Editing a minibinder against a putative pterin-4-alpha-carbinolamine dehydratase

Target, the putative dehydratase or possibly one domain of it: MSHKLTGSARETALAGLPGWTDVPGRNAMTKSFKFADFNAAFGFMTRVALAAEKANHHPEWFNVYNRVEVILSTHDSGGVTDKDIALAQFMESVSGG

Starting minibinder: VSDDDYEAVAVKITATIDGEEYIGYAVAYRHKGEPDYVWVDMDNVLFRNAKGKSVTLPVRAKLRVPR

Structure prediction before any mutation:
């Protein structure tokens, strides 16, 4: 079972994730990733997809050319959980940074 | 002990690597029966220094949190 993050725990976790912000009106977090070209964006999505499948936890996202828009939330928990933070951390580790 | 006996808390972790201070944030778990300790088990904690350089490191630790 994932653990929902609220209050200061949520704020502190997001402080460690540059560029991630709350989604207005929804218990979710979001970031827009921009890459040099489509191959870089698709490669990012492919690597994240493997991690998401292993974790059994998948992002809401879409891709247009070199841009990937990501929303993370845990539907069954009603909001952002430790699973969302972990997947965001993985996305940061592979985003070229 | 069940998952209901744990709470998720965030922790700030400071490390000094080659004279540079890096700060990372992780989700930790505190068991209600062991309130003085938190457990971190994350594969990809993002650490950043003041110059904007970053490194991703695994963190697995039991941390004593007095009071």
């Amino acid at each position: 079972m994932s653990h929902k993050l609220t209050g200061s725990a949520r704020e502190t976790a997001l402080a460690g994730l540059p560029g991630w912000t709350d989604v207005p009106g929804r218990n979710a977090m979001t970031k827009s990733f921009k890459f040099a070209d489509f191959n870089a964006a698709f490669g990012f999505m492919t690597r994240v997809a493997l991690a998401a499948e292993k974790a059994n936890h998948h992002p809401e996202w879409f891709n247009v050319y070199n841009r990937v828009e990501v929303i993370l939330s845990t539907h069954d928990s009603g909001g952002v959980t430790d699973k969302d933070i972990a997947l965001a951390q993985f996305m940061e580790s592979v985003s070229g940074g | 002990v069940s998952d209901d006996d744990y709470e998720a808390v965030a922790v700030k972790i400071t490390a000094t690597i080659d004279g540079e201070e890096y700060i990372g944030y992780a989700v930790a778990y505190r068991h209600k029966g062991e309130p003085d300790y938190v457990w971190v088990d994350m594969d990809n904690v993002l650490f950043r220094n003041a110059k904007g350089k970053s490194v991703t490191l695994p963190v697995r630790a039991k941390l004593r949190v007095p009071r």

All structures and effects described here come from computation rather than from experiment.

1. Q: The binder's loop residue Asp3 lies against target Met1 and hydrogen-bonds with Met1 and His3, while its first-strand Ala10 rests on target helix residues Ala9 and Thr12. What does p.Asp3Asn + p.Ala10Leu do? A: The candidate underperforms the start in silico by a wide margin, with no reliable placement on the target. Leucine may be too bulky to fit against the helix, though the lost charge could also matter. The starting sequence remains the working design.

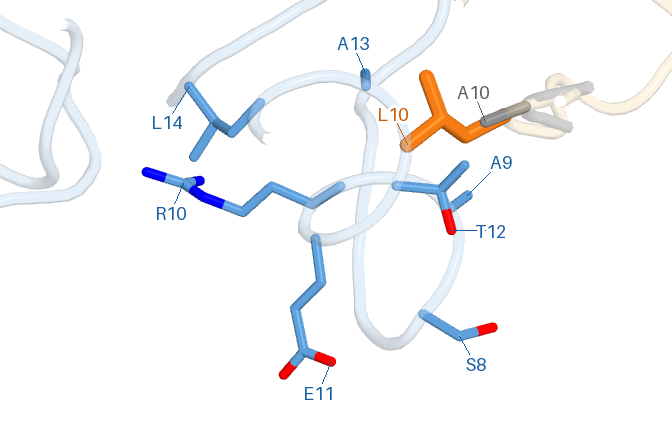
The p.Ala10Leu edit, overlaid on the earlier design's pose near target Ala9, Thr12 and Ala13, with the old side chain gray, the new one orange and target residues blue. Only one of the repeated predictions is pictured each time, with dashes for its possible hydrogen bonds; the text goes by what most predictions agree on, which may be fewer bonds.

2. Q: Binder Glu7, in the first strand, has no lasting contact with the target. How does p.Glu7Ala fare? A: Predicted binding is reduced, and the edit is dropped. The binder's position becomes uncertain, which the contacts do not explain. Glutamate might support the binder's own fold or its charge balance.

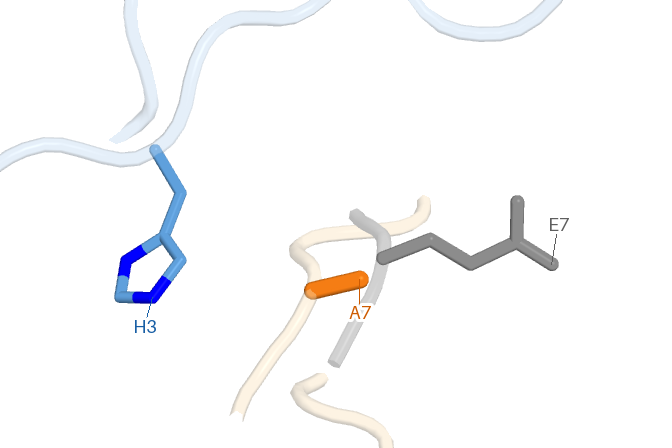
The p.Glu7Ala edit with target His3.

3. Q: Binder Asp3 meets target Met1 and His3, and Arg48, in the binder's fourth strand, leans on target Pro18. What follows from p.Asp3Glu + p.Arg48Lys? A: This candidate comes out behind in the prediction and is set aside, with no dependable model of the complex. Both charges are preserved, so shape may be responsible: glutamate reaches farther than aspartate, and lysine lacks arginine's flat tip. Either edit could be the cause.

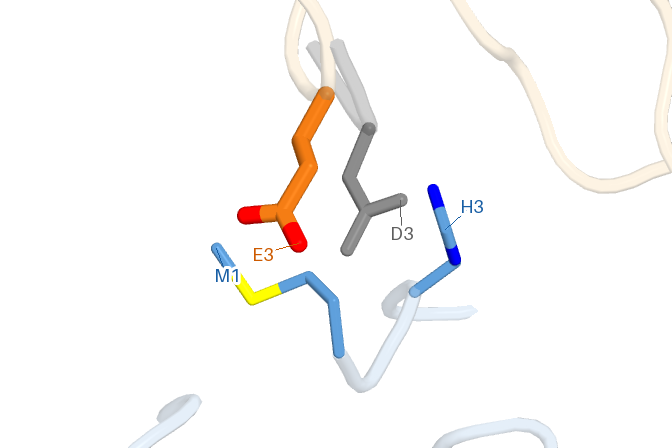
The p.Asp3Glu edit beside target Met1 and His3.

4. Q: In the binder's second strand, Val27 nestles among target Leu5, Asp82 and Ile85. In its fourth, Leu46 contacts target Pro18 and Glu92. What is the effect of p.Val27Leu + p.Leu46Ala? A: Predicted binding falls sharply, no clear binding mode emerges, and neither edit is kept. Leucine may crowd a space suited to compact, strand-favoring valine, while alanine would remove nonpolar surface near Pro18. Their effects cannot be separated.

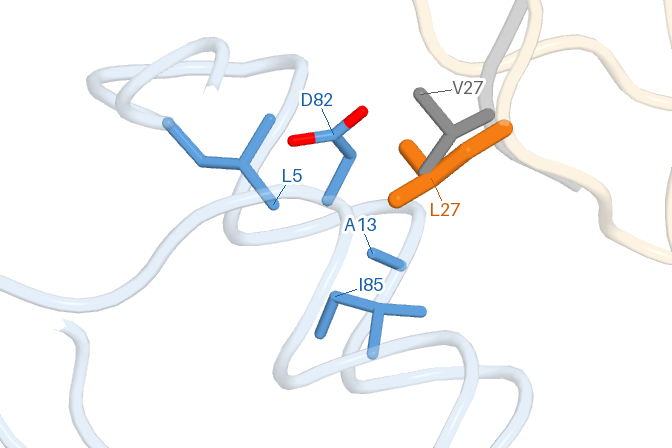
The p.Val27Leu edit among target Leu5, Ala13, Asp82 and Ile85.

5. Q: Binder Ala26, in the second strand, only grazes Gln89 on a target helix. What happens with p.Ala26Thr? A: It greatly outperforms the working design in silico and replaces it. Thr26 hydrogen-bonds to Gln89. Meanwhile, binder Tyr25 loses its backbone hydrogen bond to Gln89 and its contact with target Ala15, and binder Met42 leaves Gln89. Threonine probably helps by offering the glutamine a polar partner from a branched side chain that sits well in a strand.

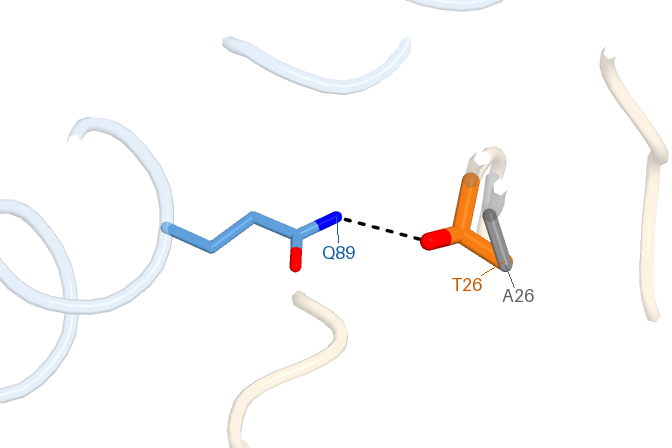
The p.Ala26Thr edit next to target Gln89.

6. Q: Binder Asp3 now touches target Met1 and hydrogen-bonds to its backbone, and binder Tyr25, in the second strand, covers target Thr12 and Gly16. How does p.Asp3Asn + p.Tyr25Gln compare? A: Predicted binding is essentially unchanged, so the working design stands. Asn3 just brushes target His3, Gln25 lies on target Thr12 and Ala15, and binder Ala10 loses a contact with target Ala13. Neither the charge nor the aromatic ring seems essential, which points to Leu10 as the likelier problem in the first candidate.

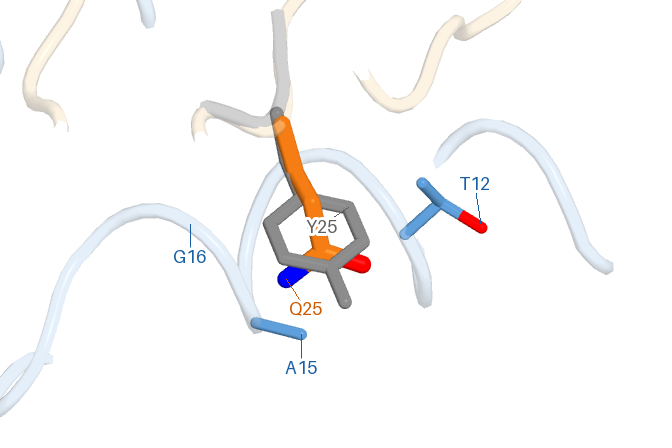
The p.Tyr25Gln edit with target Thr12, Ala15 and Gly16.

7. Q: In the binder's first strand, Glu7 skims target His3 and Ala8 sits against it, while fifth-strand Ser54 has no regular target partner. What comes of p.Glu7Leu + p.Ala8Tyr + p.Ser54Leu? A: The candidate comes out far behind in the prediction, lacks a trustworthy position on the target and is discarded. Tyrosine may not fit where alanine meets His3. However, replacing Glu7 was unfavorable by itself earlier, so the ring cannot be singled out.

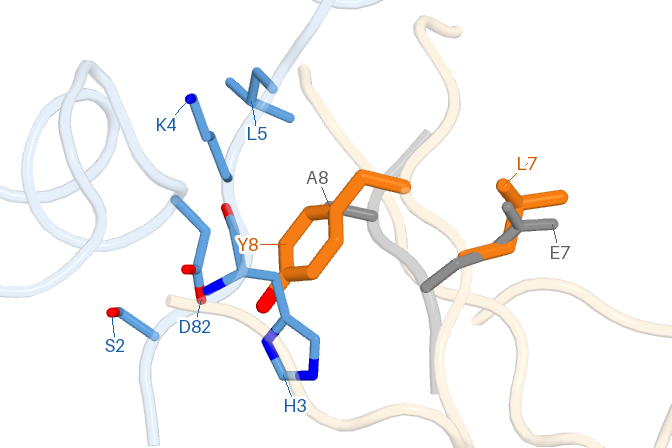
The p.Ala8Tyr and p.Glu7Leu edits, overlaid on the earlier design's pose near target His3, Leu5 and Asp82.

8. Q: Binder Tyr6, in the first strand, makes marginal contact with target His3. Binder Glu21 and Leu63, in the second and sixth strands, make no consistent target contact. What does p.Tyr6Glu + p.Glu21Pro + p.Leu63Phe change? A: The prediction is about level, and the edits are not adopted. Glu6 still grazes His3, Pro21 and Phe63 remain outside the interface, and binder Ala10 loses touch with target Ala13. These side chains probably contribute little to recognition.

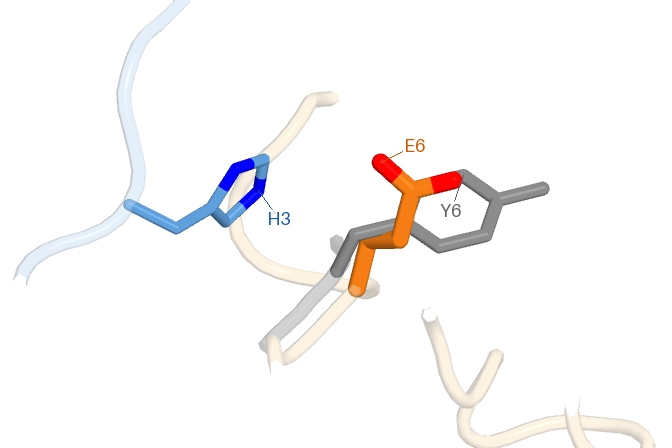
The p.Tyr6Glu edit near target His3.

9. Q: Binder Val9, in the first strand, lightly touches target Ala9, and binder Tyr25 rests on target Thr12 and Gly16. Where does p.Val9Tyr + p.Tyr25Gln land? A: It underperforms severely in silico, with no settled arrangement of the complex, and is not kept. Gln25 was tolerated in candidate 6, so suspicion falls on Tyr9. Its large ring may obstruct the approach to the target helix or disturb the binder's sheet.

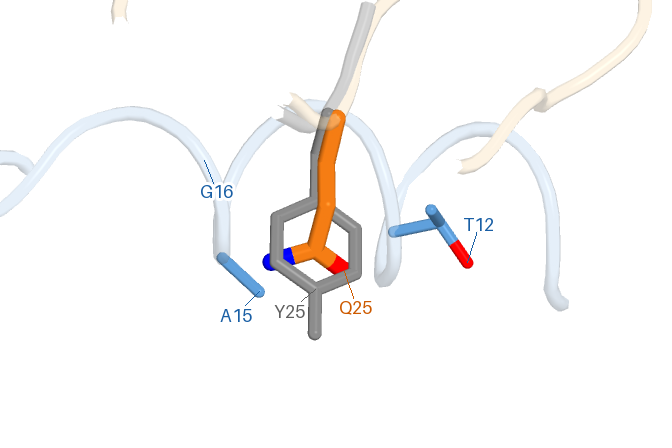
The p.Tyr25Gln edit shown with target Thr12, Ala15 and Gly16.

10. Q: Binder Asp3 contacts target Met1 and bonds to its backbone, while binder Val9 is just within reach of target Ala9. What is the result of p.Asp3Gln + p.Val9Thr? A: Predicted binding is improved, and this becomes the working design. Gln3 lies on Met1 without the hydrogen bond, and Thr9 grazes target Leu5 and Ala9. Binder Tyr25 regains target Ala15, while binder Val27 loses target Leu5 and binder Leu46 loses target Glu92. Threonine keeps valine's shape but adds a hydroxyl, which may suit the interface's edge, though neither edit is tested alone.

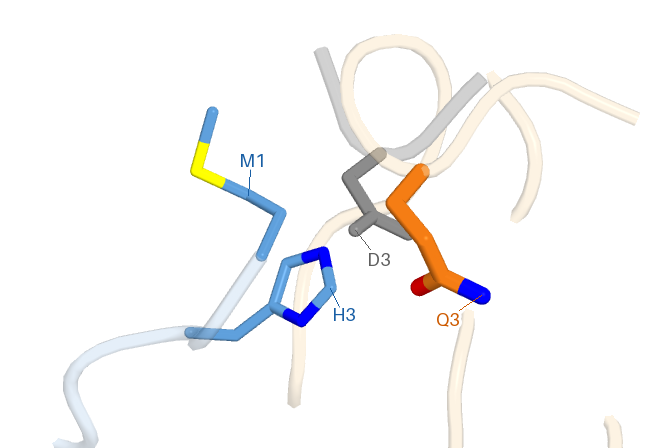
The p.Asp3Gln edit beside target Met1 and His3.

11. Q: The binder's loop residue Asp4 brushes target Met1, its first-strand Val11 brushes target Thr12, and its Val27 sits against target Asp82 and Ile85. How does p.Asp4Asn + p.Val11Arg + p.Val27Gly perform? A: Predicted binding is much reduced, the binder cannot be placed with any certainty, and the edits are dropped. Glycine is a plausible cause, since it removes the side chain facing Ile85 and tends to loosen strands. The long, charged Arg11 or the neutral Asn4 could contribute too.

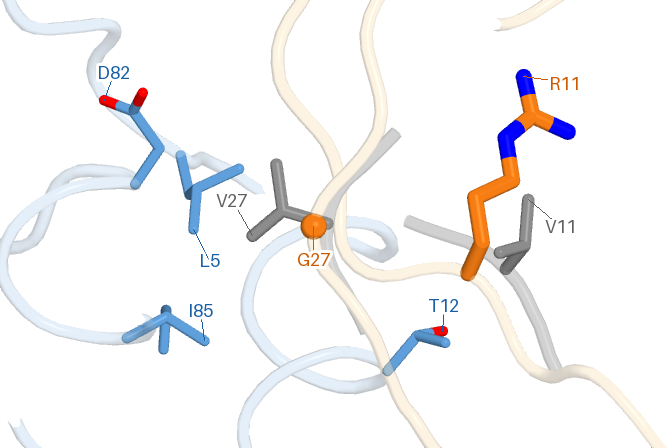
The p.Val27Gly and p.Val11Arg edits, overlaid on the earlier design's pose with target Leu5, Thr12, Asp82 and Ile85.

12. Q: Binder Asp4 is in slight contact with target Met1, binder Ala10 fits against target Ala9, Thr12 and Ala13, and binder Leu46 meets target Pro18. What about p.Asp4Ile + p.Ala10Lys + p.Leu46Thr? A: The candidate trails far behind in the prediction and is abandoned, again without a credible placement. Lysine brings length and charge to a spot that may only hold a methyl group. Threonine also offers Pro18 less nonpolar surface, so the cause remains uncertain.

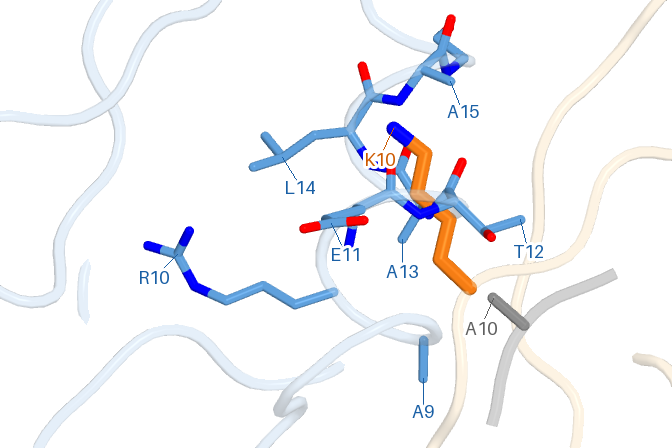
The p.Ala10Lys edit, overlaid on the earlier design's pose near target Ala9, Thr12 and Ala13.

13. Q: Binder Gln3 lies on target Met1, and binder Met42, in the third strand, lies on target Ala86. The binder's fifth-strand Val55 has no stable target contact. What does p.Gln3Asp + p.Met42Ala + p.Val55Lys bring? A: It comes out ahead in the prediction and takes over as the working design. The restored Asp3 only skims target His3, Ala42 skims target Gln89, and Lys55 has no steady partner. These contacts do not explain the gain. Shortening Met42 might ease the fit beside the target helix, but no edit can be credited individually.

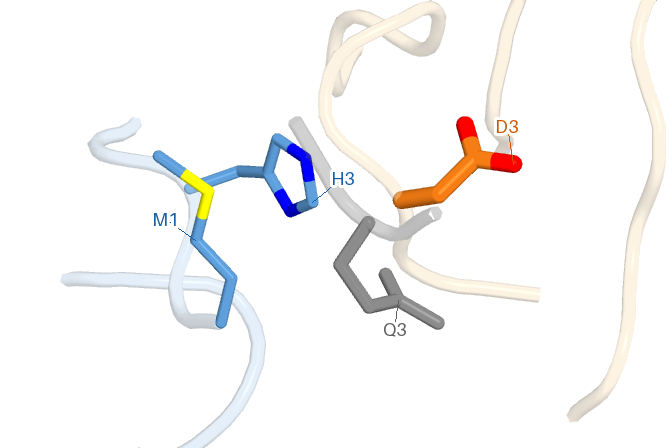
The p.Gln3Asp edit near target Met1 and His3.

14. Q: Binder Tyr25 spans target Thr12, Ala15 and Gly16. What is the effect of p.Tyr25Phe? A: Predicted binding stays about the same, and the working design keeps its tyrosine. Phe25 touches the same stretch of helix, suggesting that the hydroxyl adds little.

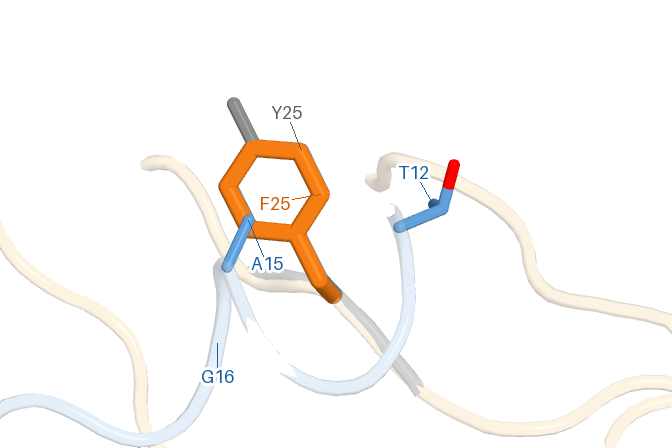
The p.Tyr25Phe edit against target Thr12, Ala15 and Gly16.

15. Q: With binder Tyr25 still covering target Thr12, Ala15 and Gly16, how does p.Tyr25Ala fare? A: It roughly ties with the working design in silico and is not carried forward. Ala25 reaches only Thr12, and binder Tyr6 loses a backbone hydrogen bond to target His3. Even the ring appears dispensable, in keeping with candidate 6. A residue can cover a broad patch yet add little to predicted binding.

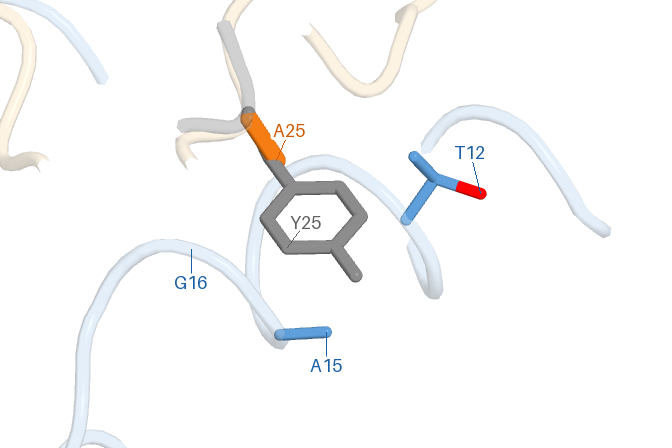
The p.Tyr25Ala edit with target Thr12, Ala15 and Gly16.

16. Q: Binder Ala8 rests on target His3, and binder Thr9 lightly touches target Leu5 and Ala9. What follows from p.Ala8Leu + p.Thr9Ile? A: The candidate underperforms in silico, so the working design stays. Leu8 reaches target His3, Leu5 and Asp82, and Ile9 keeps the light contacts of threonine. Binder Val27 regains Leu5, but binder Tyr29 loses His3. Leucine may be displacing Tyr29 and putting a nonpolar group beside charged Asp82, although losing the Thr9 hydroxyl could also count.

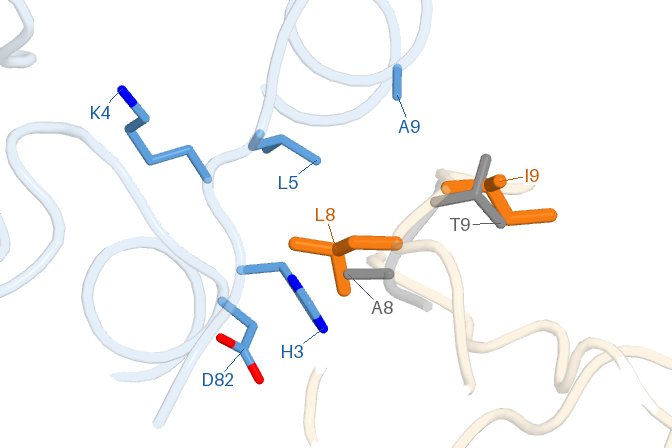
The p.Ala8Leu and p.Thr9Ile edits near target His3, Leu5, Ala9 and Asp82.

17. Q: Binder Ala10 contacts target Ala9, Thr12 and Ala13, and binder Tyr25 contacts target Thr12, Ala15 and Gly16. What happens with p.Ala10Asp + p.Tyr25Arg? A: Predicted binding drops steeply, no convincing complex is modelled, and both edits are left behind. Position 25 has tolerated varied side chains, so Asp10 is the stronger suspect: burying its charge against a largely nonpolar patch would be costly. Arginine is untested alone and may share the blame.

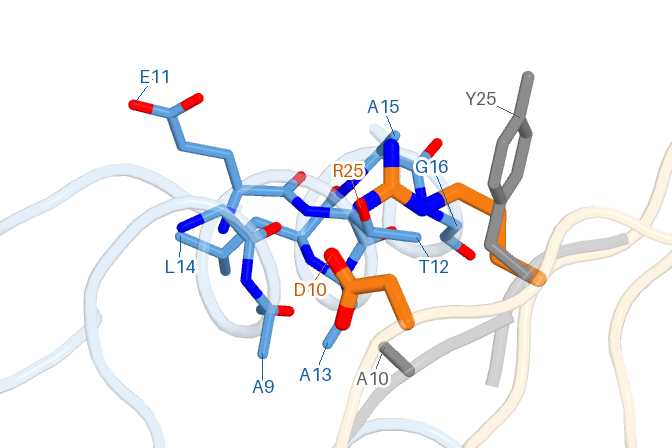
The p.Ala10Asp and p.Tyr25Arg edits, overlaid on the earlier design's pose along target Ala9, Thr12, Ala13, Ala15 and Gly16.

The best design overall is candidate 13, which carries p.Val9Thr + p.Ala26Thr + p.Met42Ala + p.Val55Lys relative to the start. It far outperforms the start in silico, and its interface is predicted with confidence.

Final minibinder: VSDDDYEATAVKITATIDGEEYIGYTVAYRHKGEPDYVWVDADNVLFRNAKGKSKTLPVRAKLRVPR

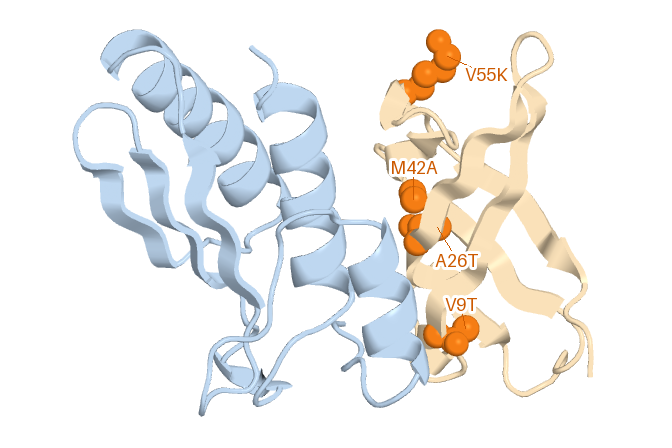
The whole final complex, with the target pale blue, the binder pale orange and side chains that differ from the start as orange spheres.

Against this target, the predictions most clearly favor threonine at binder position 26, hydrogen-bonding to target Gln89. It is the only edit that improves predicted binding on its own. They also appear to favor alanine at binder position 10, against target Ala9, Thr12 and Ala13, and at position 8, against target His3. Binder Val27 suits the space by target Asp82 and Ile85, and binder Leu46 and Arg48 supply long side chains at target Pro18. Support for keeping these residues comes from combined edits and is less certain.

The modelled interface also includes binder Tyr29, which touches target His3 and hydrogen-bonds to Asp82, binder Asn44 on target Gln89, Phe90 and Ser93, and binder Thr56 on Ser93. These were never edited, so their preferences are unknown. At the edge, binder Asp4 meets target Met1 and the backbone of binder Tyr6 bonds to target His3. Binder positions 3 and 25 accept several kinds of side chain, and Thr9, Ala42 and Lys55 are favored only as parts of combinations.

The predictions argue against bulk or charge at binder position 10, large side chains at 8 and 9, leucine or glycine at 27, shortening Leu46, and replacing Glu7. Overall, they favor compact side chains where the binder's sheet meets the target, with polar groups placed toward target Gln89 and Asp82.